# Mutations in a nanobody designed against TsaE

The starting design is a 120-residue nanobody (VHH) modelled against the tRNA threonylcarbamoyladenosine biosynthesis protein TsaE from Spirochaeta thermophila. Its CDR3 runs alongside a strand near the target's C-terminus, while CDR1 and CDR2 face an arginine-rich helical surface. All structures and binding effects described here are computed, not measured.

Target sequence: MGRRIASRITAPVVVALYAPLGGGKTTLMRGLARGWGYDGPVTSPSYTIVTVYEGEVPIYHIDAYRIASEEDLIYLGLEDILYGDGIAVIEWAEKVKTLLPERHVSITIEVVDASRRKITVKEEGR

Starting design: EVQLAESGGGLVEPGGSLRLSCAASGRTSIIYSMGWGRQAPGKQRELVATIYDDGILEYVDSVKGRFTISRDNAKNTVYLQMNSLKPEDTAVYYCNAVTIETENEFILSWGQGTQVTVSS

Structure prediction before any mutation:
Amino acid sequence: MGRRIASRITAPVVVALYAPLGGGKTTLMRGLARGWGYDGPVTSPSYTIVTVYEGEVPIYHIDAYRIASEEDLIYLGLEDILYGDGIAVIEWAEKVKTLLPERHVSITIEVVDASRRKITVKEEGR
Amino acid sequence: EVQLAESGGGLVEPGGSLRLSCAASGRTSIIYSMGWGRQAPGKQRELVATIYDDGILEYVDSVKGRFTISRDNAKNTVYLQMNSLKPEDTAVYYCNAVTIETENEFILSWGQGTQVTVSS
């Protein structure tokens, strides 16, 4: 699944992930990263807001859960990442919605029931 | 919809082998991939092995060389051959399938799970 989605998405791009807790974000992230040429470990960040994977281009894995203020975003250089030449994938993107470029990709994971998840890919902004 | 039926779990000593099976039924023509995930107590579910509709295989690093995924297309069944089993392989193993519903919509479906226990 992640490989299929990644093949349709080219750098530079911002990808916003929307999913419930435990909804398979790390698994999706691993598939996306592999589709963009990174075969190494992909883990859930615990205390790290930004992790970089070296694929065909830099892949910035951003966990916005712990971002407390707009000042944190400035000191982390997030705008340079979001408008740069690489790929940015943002978990908890609702916390940084005002900083997302108008054009980005959203990926939504929805719980259908105990045994099924629906994954929707949408191009935002045109 | 796709329905998944797993079998083959059990108790085995370290170094032993097990073979898991998963049969898919229903709308099997839209299956993009099938595979296996596992969930150990107190941990998040992780994917273990995946076979895609084009025959490409993927494995998590911790099982490479020990586990083999295969498919019988005539029966819409995937198998996970698990060799050289270690206690850290102990988990509930879940079959999964990804179906392509539309160009932009996918469904990930999970089976009910089968327990694999590796202990001395």

Residues are numbered sequentially along each chain, not by an antibody scheme. The binder's Asn104, Phe106, Leu108 and Trp110 form main-chain hydrogen bonds with target Val121, Ile119, Arg117 and Ser115, respectively. Binder Ile107 lies across target Arg116 and Lys118, which also form salt bridges with binder Glu1 and Glu105, respectively. On the helical side, binder Tyr32 rests against target Met1 and Arg4, and binder Tyr52, Ile56 and Glu58 gather around target Arg3.

Each variant is compared with the parent sequence, meaning the best design up to that point.

Variant 1. S109Q, in CDR3, leaves predicted affinity about the same. The serine only grazes target Ser115 and Arg116, whereas the longer glutamine lies against Arg116. Binder Ile100 also comes into contact with target Arg4. The added packing brings no evident benefit, and the starting design remains the parent sequence.

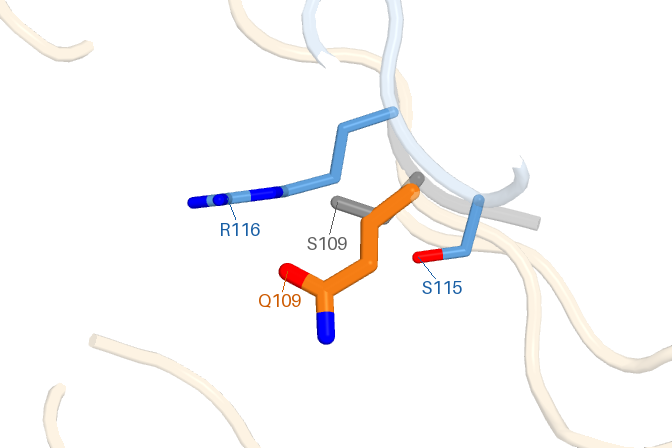
S109Q beside target Ser115 and Arg116, with the old side chain in gray, the new one in orange and target residues in blue. Only one of the repeated predictions is pictured each time, with dashes for its possible hydrogen bonds; the description keeps to bonds found in a majority of the models.

Variant 2. Y52E, in CDR2, is predicted to improve binding. The tyrosine leans on target Arg3, and the glutamate replaces that contact with a salt bridge. A carboxylate probably complements the positively charged arginine better than a neutral ring does. This variant becomes the parent sequence.

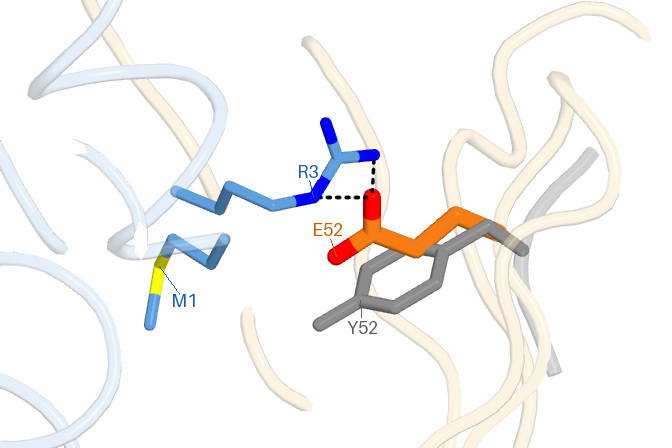
Y52E with target Met1 and Arg3.

Variant 3. For E58R, also in CDR2, the predicted effect is negative. In the current parent sequence, binder Glu58 forms a salt bridge with target Arg34. The new arginine still touches that residue but sets one positive charge beside another, which likely explains the loss. Binder Asn104 also stops packing against target Val121. The glutamate stays.

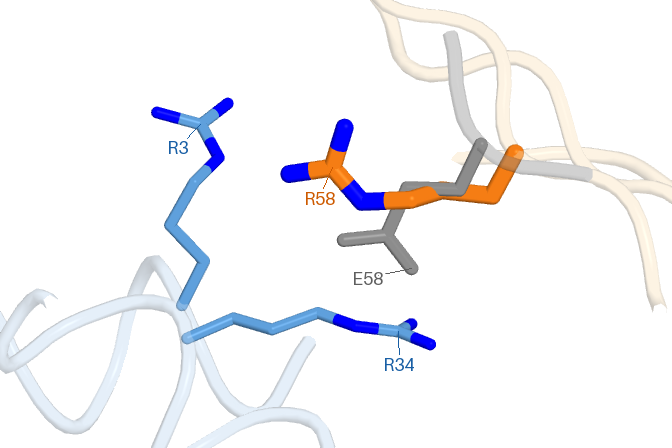
E58R with target Arg3 and Arg34.

Variant 4. With L108D in CDR3, predicted affinity rises. Leucine and aspartate make the same main-chain hydrogen bond with target Arg117, and binder Asn104 loses its packing against target Val121, so the contacts do not explain the gain. A negative charge may simply suit the basic stretch from target Arg116 to Lys118. The parent sequence now carries Y52E/L108D.

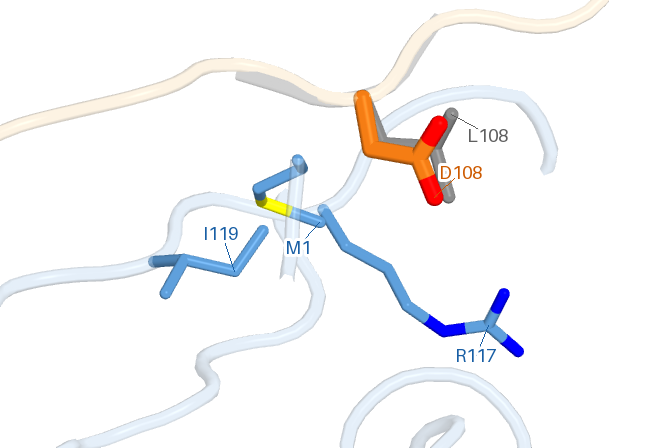
L108D with target Met1, Arg117 and Ile119.

Variant 5. The CDR3 mutation F106W gives a predicted loss. Phenylalanine nestles among target Met1, Arg4 and Ile5 while its backbone pairs with target Ile119. Tryptophan keeps these contacts except the one with Arg4, and binder Ile56 comes away from target Arg3. The larger ring seems to fit less well where the target's helix and strand meet, and the mutation is dropped.

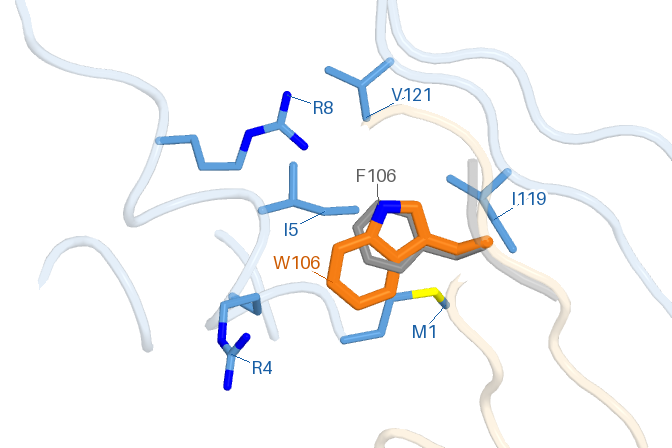
F106W among target Met1, Arg4, Ile5, Arg8, Ile119 and Val121.

Variant 6. E103P, in CDR3, is predicted to be neutral. This position hydrogen-bonds to target Arg8 through its backbone, and proline preserves that bond. The glutamate side chain therefore appears to contribute little, even with an arginine nearby. The parent sequence is unchanged.

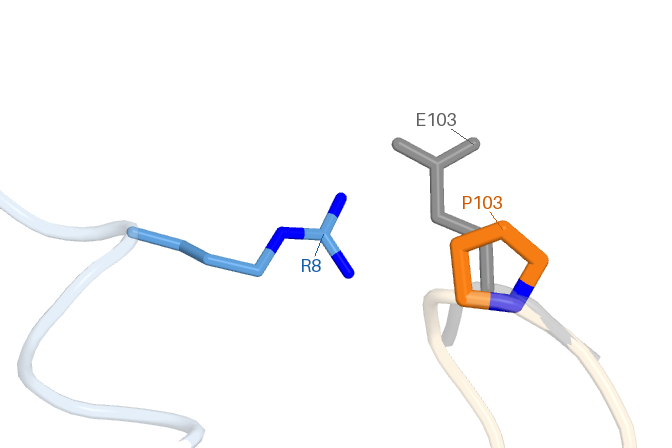
E103P with target Arg8.

Variant 7. E58R, now made on the Y52E/L108D background, is predicted to impair binding. Here binder Glu58 forms salt bridges with target Arg3 and Arg34. Arginine forfeits them and brings its own positive charge close to Arg3. Packing is also lost between binder Leu47 and target Thr27, and between binder Ile56 and target Arg3. Charge reversal is again the likely cause, and Glu58 is retained.

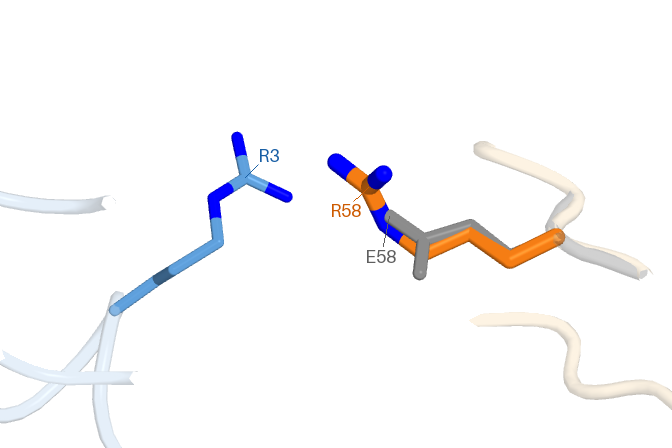
E58R near target Arg3, with the old binder superimposed on the new pose.

Variant 8. I107E, in CDR3, produces a large predicted loss. Isoleucine lies across target Arg116 and Lys118. Glutamate gives up this packing for a salt bridge with Arg116, while binder Asp108 picks up a contact with target Met1. Arginine and lysine have long hydrocarbon stems, and covering them apparently matters more here than pairing with a charged tip. The mutation is discarded.

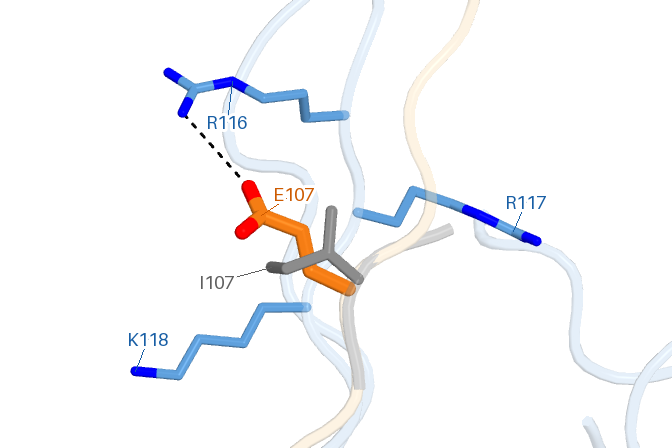
I107E with target Arg116, Arg117 and Lys118.

Variant 9. Y32H, in CDR1, makes little difference to predicted binding. Tyrosine contacts target Met1 and Arg4, and the smaller histidine keeps only Arg4. Elsewhere, binder Asp108 gains packing and a salt bridge with target Arg117, and binder Asn104 settles against target Val121 again, but binder Leu47 leaves target Thr27. These shifts may offset one another. The histidine is not carried forward.

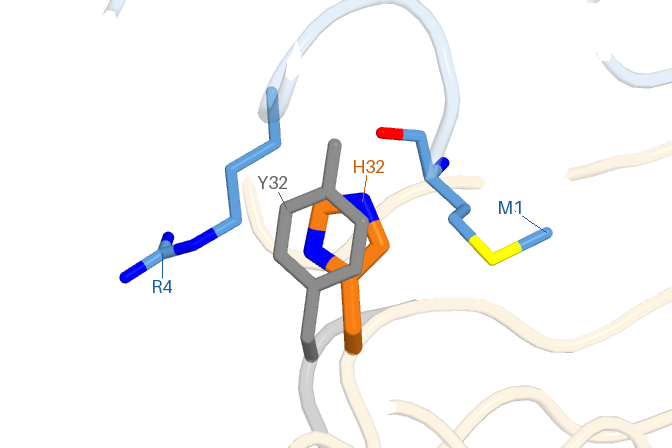
Y32H with target Met1 and Arg4.

Variant 10. Predicted affinity holds steady with I56S in CDR2. Isoleucine rests on target Arg3, which the short serine scarcely reaches, and binder Tyr32 loses touch with target Met1. Hydrophobic contact at position 56 thus seems dispensable, although removing it offers no advantage. The parent sequence keeps Ile56.

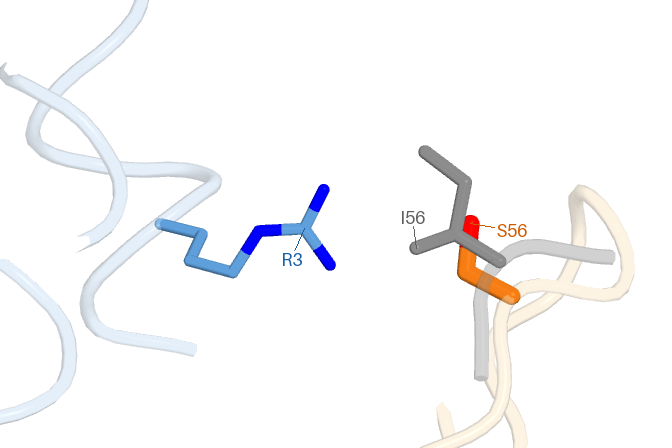
I56S with target Arg3.

Variant 11. D53N, in CDR2, brings neither a predicted gain nor a loss. The aspartate makes only glancing contact with target Arg4, and the asparagine has no lasting partner on the target. In this parent sequence the charge is probably too loosely engaged to matter much. Asp53 stays.

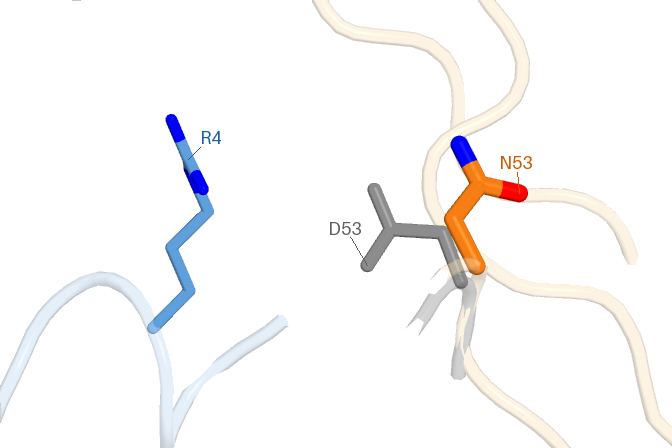
D53N with target Arg4.

Variant 12. With I107D, predicted affinity falls sharply. The isoleucine's packing against target Arg116 and Lys118 disappears, and the short aspartate merely brushes target Arg117 and Lys118. Binder Trp110 gains packing with target Ser115, while binder Tyr32 parts from target Met1. Taken with I107E, this suggests that the position needs nonpolar bulk despite its basic surroundings. Ile107 is kept.

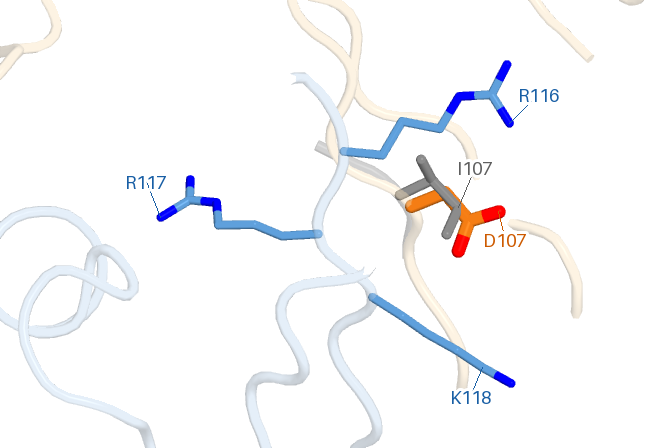
I107D with target Arg116, Arg117 and Lys118.

Variant 13. The predicted effect of Y59T, in CDR2, is negligible. The backbone of binder Tyr59 hydrogen-bonds to target Arg34 in the starting design, but by this stage neither tyrosine nor threonine contacts the target consistently, which plausibly explains the tolerance. The contact between binder Tyr32 and target Met1 lapses without apparent cost. The parent sequence stands.

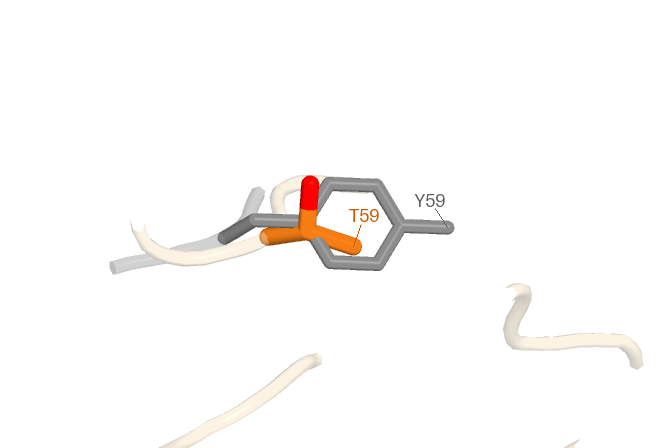
Y59T, with no target residue close enough to be drawn.

Variant 14. I100W, in CDR3, has a negative predicted effect. Both isoleucine and tryptophan sit against target Arg4, and binder Glu105 adds a contact with target Thr120, so the contacts offer no clear reason for the loss. The bulky indole may be harder to accommodate in the loop. The mutation is not adopted.

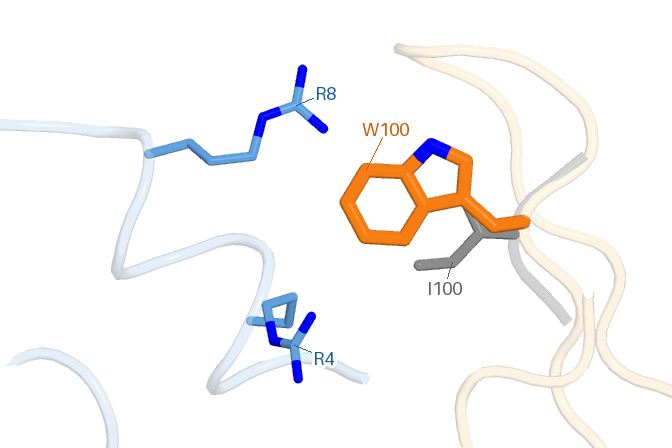
I100W with target Arg4 and Arg8.

Variant 15. Y32D, in CDR1, yields a predicted gain. Where tyrosine simply rests against target Met1 and Arg4, aspartate hydrogen-bonds to the Met1 backbone and forms a salt bridge with Arg4. Binder Glu52 also adds packing against target Arg3. Since histidine makes little difference here, the benefit probably comes from the carboxylate's interactions rather than from removing the tyrosine. The mutation is kept.

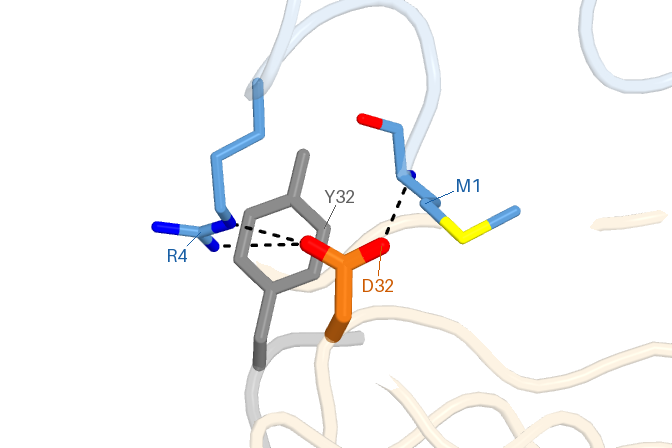
Y32D with target Met1 and Arg4.

The best design overall is Y32D/Y52E/L108D, which shows a large predicted gain over the starting design.

Final design: EVQLAESGGGLVEPGGSLRLSCAASGRTSIIDSMGWGRQAPGKQRELVATIEDDGILEYVDSVKGRFTISRDNAKNTVYLQMNSLKPEDTAVYYCNAVTIETENEFIDSWGQGTQVTVSS

Its interface is modelled with confidence and retains the original strand pairing. Binder Asp53 and Asp54, though unmutated, now form salt bridges with target Arg4 and Arg3, respectively.

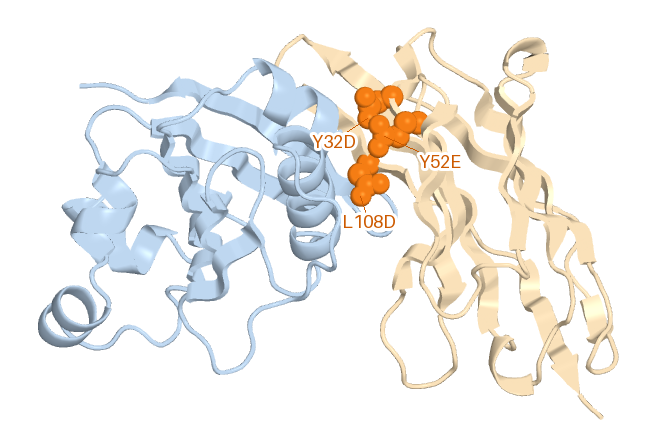
The final complex, with the target in pale blue, the binder in pale orange and the side chains that differ from the start as orange spheres.

Against this target, the predictions favor a binder that pairs its backbone with the strand from target Ser115 to Val121 and presents acidic side chains to the helical arginines. Binder Asp32, Glu52 and Glu58 meet target Arg4, Arg3 and Arg34, respectively. Aspartate is also favored at binder position 108, for less certain reasons. Within CDR3, the predictions favor keeping a nonpolar center, with binder Phe106 against target Met1, Arg4 and Ile5, and binder Ile107 across target Arg116 and Lys118.

Binder positions 53, 56, 59, 103 and 109 each tolerate the substitution tried, without predicted benefit. The predictions disfavor arginine at 58, tryptophan at 100 or 106 and, most strongly, an acidic residue at 107. Even on this very basic surface, they favor adding negative charge only where it leaves the central hydrophobic packing intact.